Biochemist: The target is a DUF4352 domain-containing protein from Nostocales.

Target sequence: MKTIISLTTVLLLSLSSGDIQKKLVNNRSLIMAAQHTTESPDIQVVKITLLAREEKMPPIGELAHPNRDIGFASVFIRLTNLKESDSKITIQNIKIVNVNNGTSQNFSFSPKKIVLHPLENSEQVFHLKNKTGYSGKEPVKAIVIYEIGNLVSQIDSDLTEVDRL

Starting binder: SFDKDELNLTPNQLIRHLIRKYLKRYDQYREYLAENPDDEEIRRQYREFLRELRKFLRRYRGRLDEDDDDDFDFDELLRLV

The two are predicted to dock like this:
Amino acid sequence: MKTIISLTTVLLLSLSSGDIQKKLVNNRSLIMAAQHTTESPDIQVVKITLLAREEKMPPIGELAHPNRDIGFASVFIRLTNLKESDSKITIQNIKIVNVNNGTSQNFSFSPKKIVLHPLENSEQVFHLKNKTGYSGKEPVKAIVIYEIGNLVSQIDSDLTEVDRL
Amino acid sequence: SFDKDELNLTPNQLIRHLIRKYLKRYDQYREYLAENPDDEEIRRQYREFLRELRKFLRRYRGRLDEDDDDDFDFDELLRLV
């Protein structure tokens, strides 16, 4: 494939090319960019979306069931495998937090391993629930902690209001 | 718990599903109160539900315009509820 040969050649040329480096006053920036290219992640976490809702009212004509779930969080994680081989990501934790004070909402999460096929685009969804609903009236966000290889990273969703129906 | 229909939806599909679920609940309130006009507790719950439903519809108005399937007329819905 054309791309593999080009990457190897570019790395070797960065050590010896006089004409290109003389043209570029910022040649250290170009060398730094090439070095960072060799450490590209296997999987890109493209986007995190949170839908937060609370269902306190029982169905019409029914008493509130004491053991029913009240708080719900749906966390959508869009992933792209950047490799032409299988790549693995572990979703280590998902926290739902109140933005104003950082207080965690009462949701639990179990880590999940995901394998993406070569160049696969995937949207994973995680549905979290609790018996207590959301504390406070402020906006919330999801914080996703994930691991690719041995590198642990974090990504946040946008803020959202809690839908209380 | 989450409905089985909710498990594998995209964000926009989930929002559309929730709109349908809440409109069905709106119809259930109206039917019940037509047959039980003196039930003051359910009437109170209905007013609270309407307030929250209007908030929900306003939040997602304009966000779902790009989908062709099951388009909602949010302005008509907001006038009706």
């Amino acid at each position: 494939m054309k791309t593999i040969i080009s990457l190897t050649t570019v790395l070797l040329l960065s050590l010896s090319s006089g004409d290109i480096q003389k043209k570029l006053v910022n040649n250290r920036s170009l060398i730094m960019a090439a070095q960072h290219t060799t450490e590209s992640p296997d999987i890109q976490v493209v986007k995190i979306t949170l839908l937060a809702r609370e269902e306190k009212m029982p169905p019409i004509g029914e008493l509130a069931h004491p053991n029913r779930d009240i708080g719900f969080a749906s966390v959508f994680i869009r992933l792209t495998n950047l490799k032409e081989s299988d790549s693995k990501i572990t979703i280590q934790n998902i926290k739902i937090v109140n933005v104003n004070n950082g207080t965690s909402q009462n949701f639990s999460f179990s880590p999940k391993k995901i394998v993406l096929h070569p160049l696969e685009n995937s949207e994973q969804v995680f549905h979290l629930k609790n018996k207590t609903g959301y504390s406070g009236k402020e906006p919330v966000k999801a914080i996703v902690i994930y691991e690719i290889g041995n590198l642990v990273s974090q990504i946040d969703s946008d803020l959202t209001e809690v839908d209380r129906l | 718990s989450f409905d089985k229909d909710e498990l594998n939806l995209t964000p926009n599909q989930l929002i559309r599903h929730l709109i349908r679920k809440y409109l069905k609940r709106y119809d259930q309130y109206r039917e019940y109160l037509a047959e039980n006009p003196d039930d003051e507790e359910i009437r109170r719950q209905y007013r609270e539900f309407l307030r929250e439903l209007r908030k929900f519809l306003r939040r997602y108005r304009g966000r779902l315009d790009e989908d062709d399937d099951d388009d909602f007329d949010f302005d008509e819905l907001l006038r009706l509820v």

Structural biologist: Every structure and effect on binding here is a prediction, not a laboratory measurement.

Biochemist: The binder's loop residue Phe2 rests against target Phe72, His127, Leu128 and Lys129, while its Leu53, in helix 2, grazes target Leu165. True or false: F2W with L53V strengthens predicted binding.

Structural biologist: False; it gets weaker. Trp2 reaches target Arg53 and Ala73, and Val53 meets target Leu165, but binder Phe56 leaves Leu165 and binder Tyr60 loses its hydrogen bond to target Asp163. The bulkier ring may unsettle the fit.

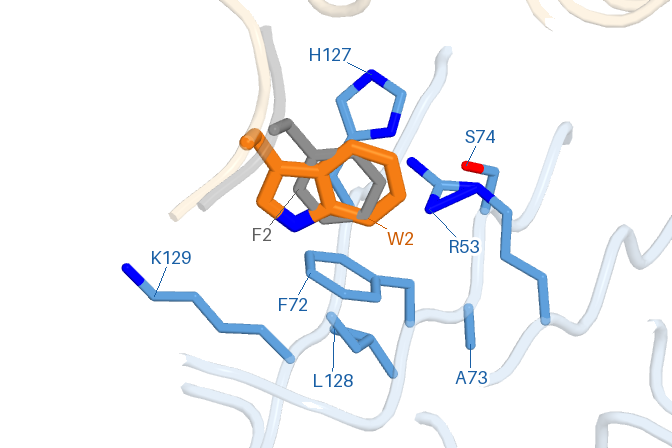
F2W beside target Arg53, Phe72 and His127, with the old side chain gray, the new one orange and target residues blue. These views use one predicted model apiece and draw its polar contacts as dashes; the text counts only contacts that most of the models share.

Biochemist: Would I regret ordering F2L, Y29V and E48K? Tyr29, in helix 1, touches target Ile60, and Glu48, in helix 2, target Met57.

Structural biologist: Not really; predicted binding is about unchanged. Leu2 keeps only target His127 and Lys48 disengages, but Val29 touches target Met57 and Ile60. New hydrogen bonds from binder Tyr22 and Arg59 may compensate.

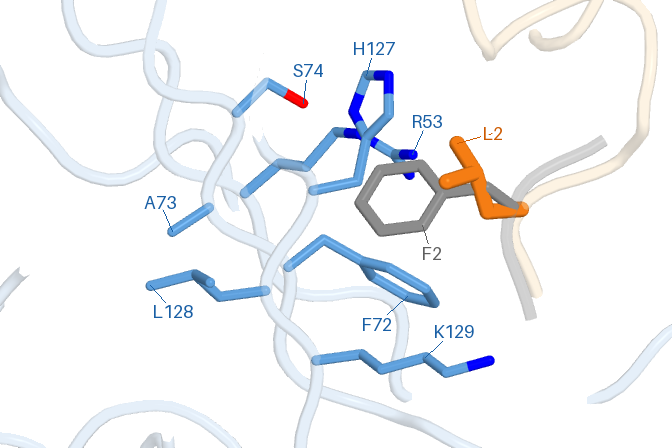
F2L near target Phe72, His127 and Lys129.

Biochemist: In the binder's opening loop, Glu6 forms a salt bridge with target Arg53, and both Glu6 and Leu7 make backbone hydrogen bonds to target His127. Ile15, in helix 1, contacts target Leu51. Is the E6K, L7I, I15A variant tighter or looser?

Structural biologist: Looser, by prediction. Those bonds vanish and Ala15 hardly reaches Leu51. Reversing the charge beside an arginine and trimming a hydrophobic contact could both contribute.

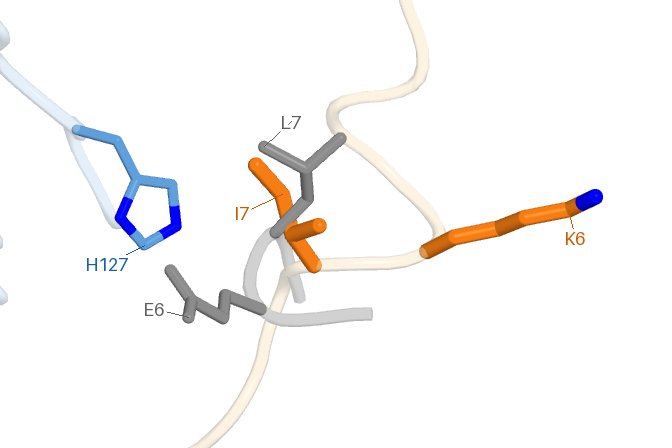
E6K and L7I near target His127, with the old binder overlaid on the new pose.

Biochemist: Do L14Y, R25K and E52V favour binding or disfavour it? In helix 1, Leu14 sits against target Leu51 and Phe76, and Arg25 brushes target Ile60 and Leu165. Glu52, in helix 2, contacts target Arg164 and Leu165.

Structural biologist: They disfavour it in the model. Tyr14 adds hydrogen bonds to target Arg53 and Ser74, Lys25 stays peripheral, and Val52 loses Arg164. Binder Leu18 leaves Leu51 and binder Leu7 loses its backbone bond, so tyrosine may crowd its neighbours.

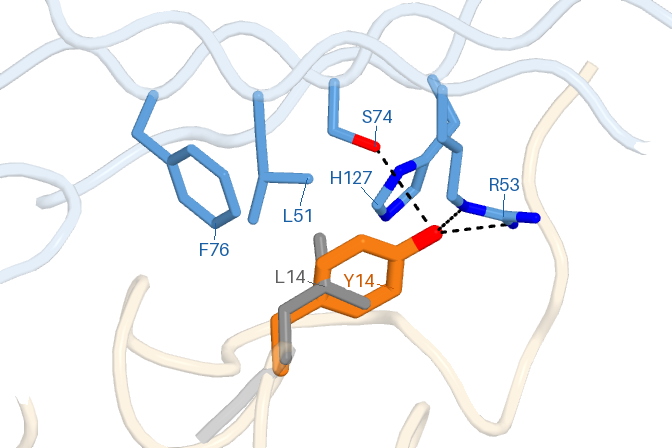
L14Y among target Leu51, Arg53, Ser74 and Phe76, with the old binder overlaid on the new pose.

Biochemist: Binder Leu18, in helix 1, lies against target Leu51 and Arg53. Does L18K, with F2L and Y29Q, hurt binding?

Structural biologist: Yes, predicted binding suffers. Leu2 keeps only target His127, and Gln29 still touches target Ile60. Lys18 puts a positive charge beside Arg53, and binder Glu6 loses its salt bridge there, making repulsion a plausible cause.

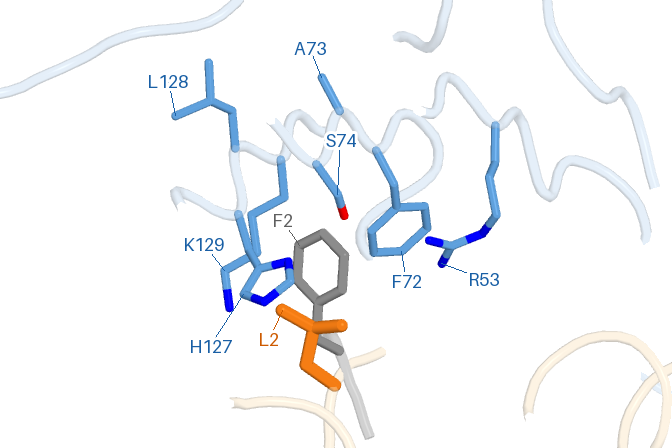
F2L beside target Arg53, Phe72 and His127.

Biochemist: The binder's loop residue Leu9 skims target Phe76, and its Glu48 touches target Met57. True or false: L9F with E48D strengthens binding.

Structural biologist: False; predicted binding is essentially unchanged. Phe9 gets no better grip and Asp48 loses Met57, suggesting both positions are marginal.

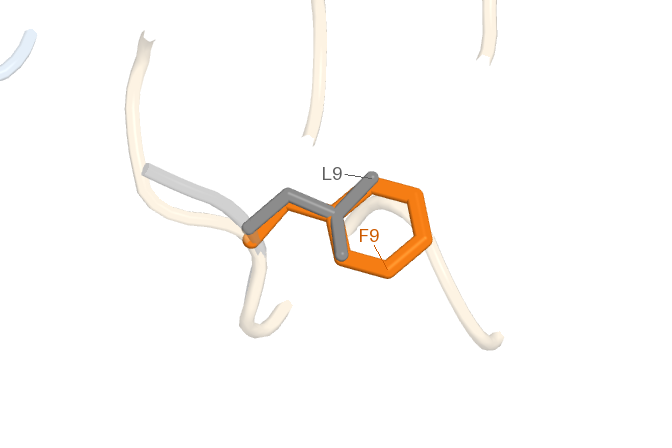
L9F, with no target residue close enough to draw.

Biochemist: In helix 2, Phe56 contacts target Asp163 and Leu165, and Tyr60 hydrogen-bonds to Asp163. Would I regret F56Y with Y60H?

Structural biologist: Not really; the prediction hardly moves. Tyr56 keeps both contacts, while His60 only grazes Asp163, so that hydrogen bond seems dispensable.

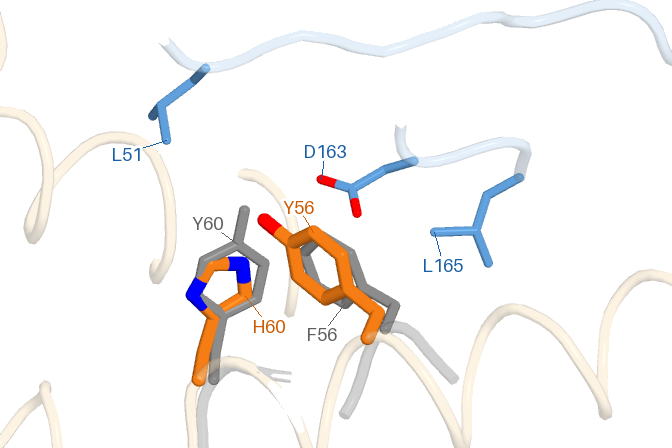
F56Y and Y60H near target Leu51, Asp163 and Leu165.

Biochemist: Binder Lys21, in helix 1, pairs with target Glu55 but lies near the like-charged target Arg53. Binder Gln45, in helix 2, touches target Met57. Is K21W with R25Y and Q45M tighter or looser?

Structural biologist: Looser, the model says. Trp21 and Met45 make only glancing contact, and Tyr25 meets target Pro59. The salt bridges from binder positions 21 and 6 both disappear, probably outweighing any relief from repulsion.

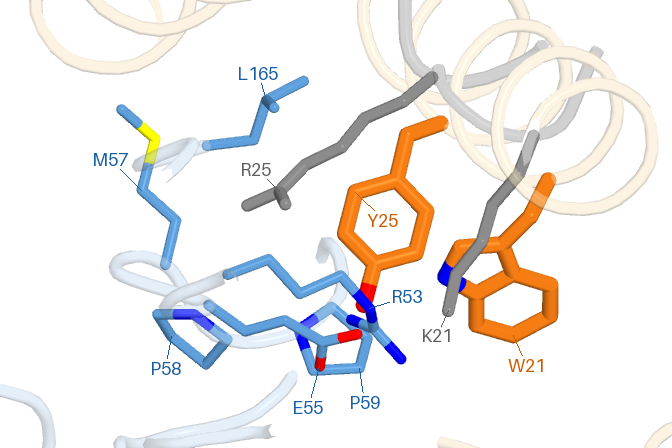
K21W and R25Y near target Arg53, Glu55 and Pro59.

Biochemist: Binder Leu7 bonds to target His127 through its backbone, and Gln28, in helix 1, brushes target Ile60. Do L7E and Q28E favour binding or disfavour it?

Structural biologist: Neither, by prediction. Glu28 stays peripheral and Glu7 keeps the bond, which suggests the backbone matters more there than the leucine side chain.

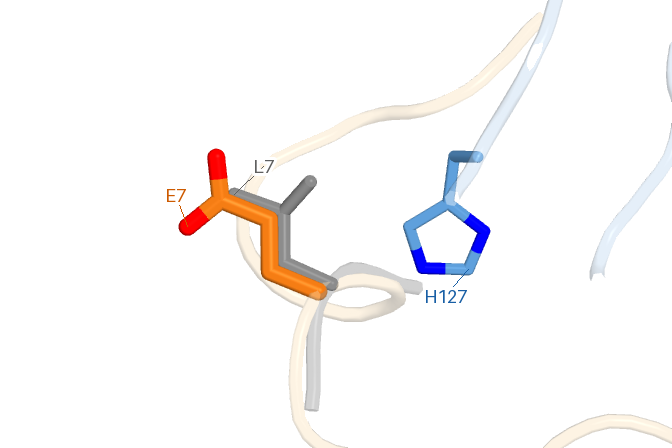
L7E beside target His127.

Biochemist: Does F2N with R25Y hurt, replacing the binder's ring at target Phe72 and its lightly engaged arginine?

Structural biologist: No, predicted binding is essentially unchanged. Asn2 lets go and Tyr25 just skims target Glu55. Phe2 is apparently dispensable here, perhaps offset by new contacts such as binder Tyr22 bonding to Glu55.

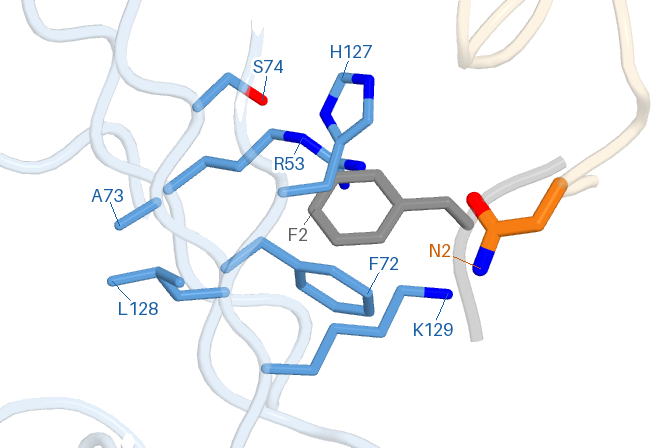
F2N near target Phe72, His127 and Lys129.

Biochemist: Binder Glu6 pairs with target Arg53, and Tyr32, in helix 1, rests on target Ile60. True or false: E6L with Y32R strengthens binding.

Structural biologist: False; predicted binding weakens. Leu6 keeps its backbone bond but cannot form the salt bridge, binder Leu7 loses its bond, and Arg32 mostly leaves Ile60. As with E6K, losing the acid is a likely factor. The starting sequence remains the best design so far.

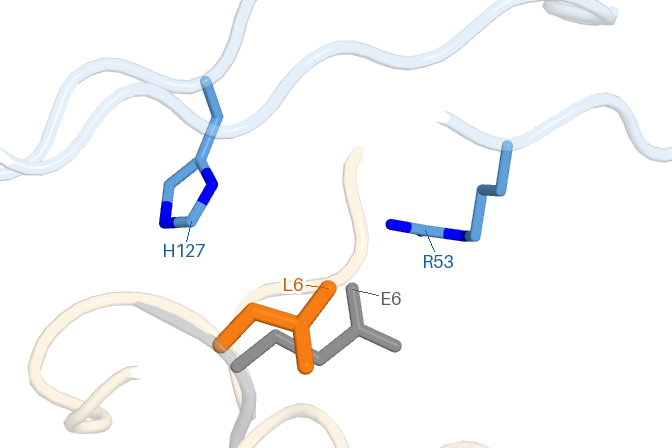
E6L beside target Arg53 and His127.

Biochemist: Would I regret L50R and G62D? Both sit in helix 2, without lasting target contact.

Structural biologist: No, they improve predicted binding and carry forward. Neither new residue engages the target, but binder Tyr22 gains hydrogen bonds to target Arg53 and Glu55. The effect seems indirect, perhaps through a steadier helix.

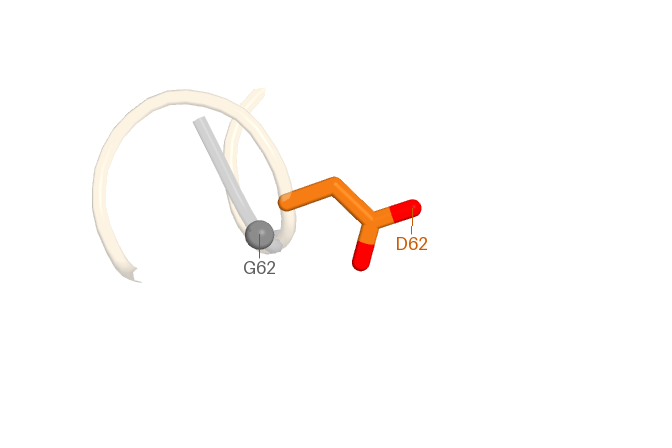
G62D, with no target residue close enough to draw.

Biochemist: In helix 2, Phe49 now touches target Met57 and Leu165, and Leu53 touches Leu165 too. The binder's own Phe72, in a loop, makes no stable contact. Relative to the best design so far, is F49H with L53F and F72I tighter or looser?

Structural biologist: Tighter in the model, so these carry forward too. His49 only grazes Leu165, and Phe53 and Ile72 stay off the target. The pose shifts: binder Ser1 gains a backbone hydrogen bond to target Asp69, and binder Tyr22 trades its bonds for one to the backbone of target Arg164. Repacking within the binder may be responsible, but no single mutation can be credited.

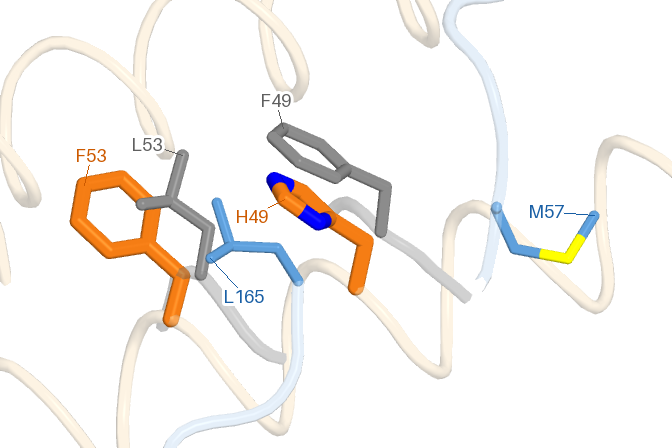
F49H and L53F near target Met57 and Leu165.

Biochemist: Binder Phe2 still lies against target Phe72 and His127, and binder Leu14 against target Leu51 and Phe76. Do F2L and L14V favour binding or disfavour it?

Structural biologist: They are predicted to disfavour it. Leu2 only skims target Lys129, Val14 loses Phe76, and binder Glu6 loses its salt bridge. With tyrosine possibly too large at position 14, valine may be too short.

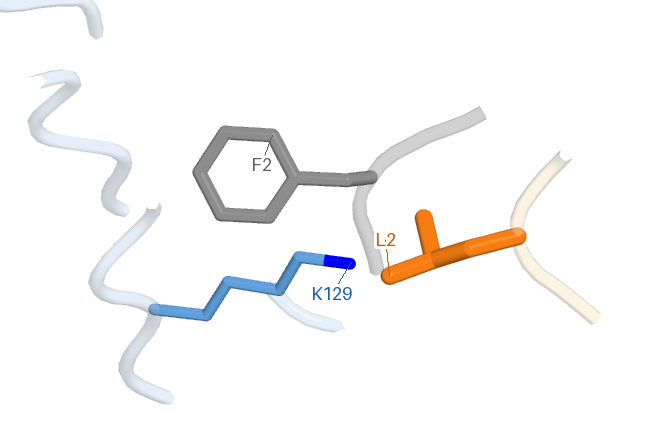
F2L near target Lys129, with the old binder overlaid on the new pose.

Biochemist: Do N8T, T10S and E66P hurt? All are in binder loops, and only Thr10 reaches the target, brushing Phe76 and Glu123.

Structural biologist: No, predicted binding is about the same. Ser10 keeps those light contacts and the others stay clear, so little changes at the interface.

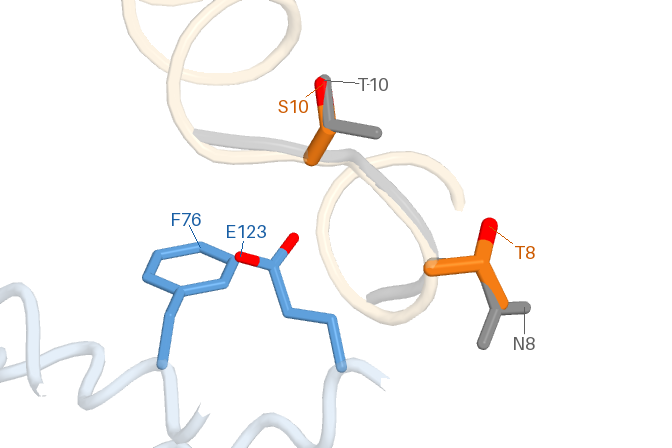
N8T and T10S near target Phe76 and Glu123.

Biochemist: Binder Tyr22, in helix 1, hydrogen-bonds to target Arg164 and leans on target Leu165. Binder Leu7 bonds to target His127, and binder Leu9 skims target Phe76. True or false: L7V, L9R and Y22L strengthen binding.

Structural biologist: False; predicted binding gets weaker. Leu22 keeps only Leu165, Val7 disengages and Arg9 remains marginal. Losing hydrogen bonds at two separate sites probably explains it.

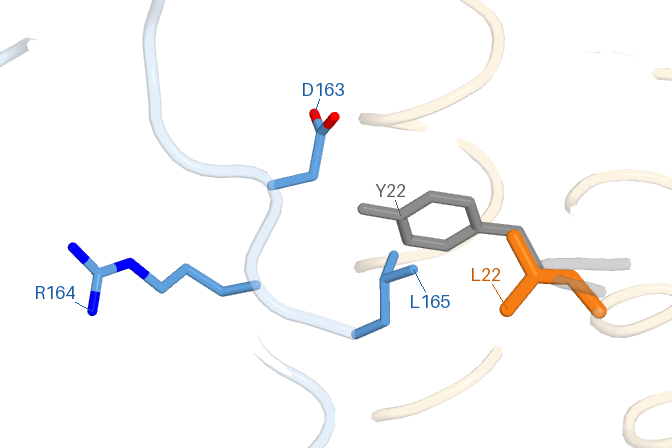
Y22L beside target Asp163, Arg164 and Leu165.

Biochemist: Which design comes out best?

Structural biologist: The one carrying F49H, L50R, L53F, G62D and F72I. It is predicted to bind far better than the start, with a confidently modelled interface.

Final binder: SFDKDELNLTPNQLIRHLIRKYLKRYDQYREYLAENPDDEEIRRQYREHRREFRKFLRRYRDRLDEDDDDDIDFDELLRLV

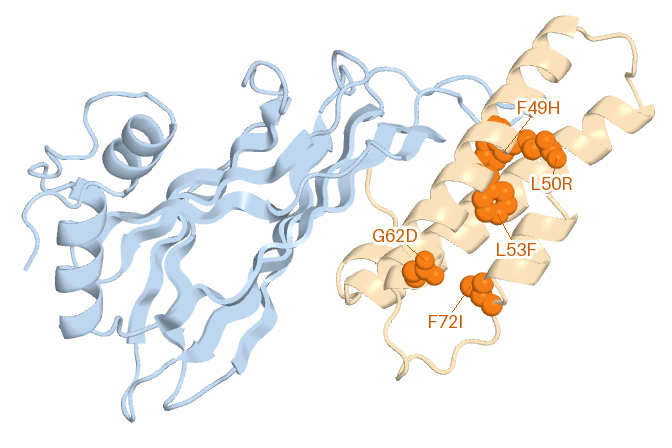
The whole final complex, with the target pale blue, the binder pale orange and the changed side chains as orange spheres.

Biochemist: So what does this target want?

Structural biologist: Since mutations come in groups, individual preferences are inferences. The predictions favour medium-sized hydrophobic residues at binder positions 14, 15 and 18, over the strand surface around target Leu51, Arg53 and Phe76. They favour an acid at 6 for target Arg53, a base at 21 for target Glu55, and a backbone at 7 placed to bond with target His127.

Binder Tyr22 suits target Arg164 and Leu165, while binder Tyr32 covers target Ile60 and binder Phe56 and Arg59 engage target Asp163. Phenylalanine at 2 fits well but is not always needed. The predictions argue against new positive charge at 6 or 18, resizing Leu14, and tryptophan at 2 or 21. The predicted gains come from residues that end up with little or no target contact, so the positions behind the interface deserve attention too.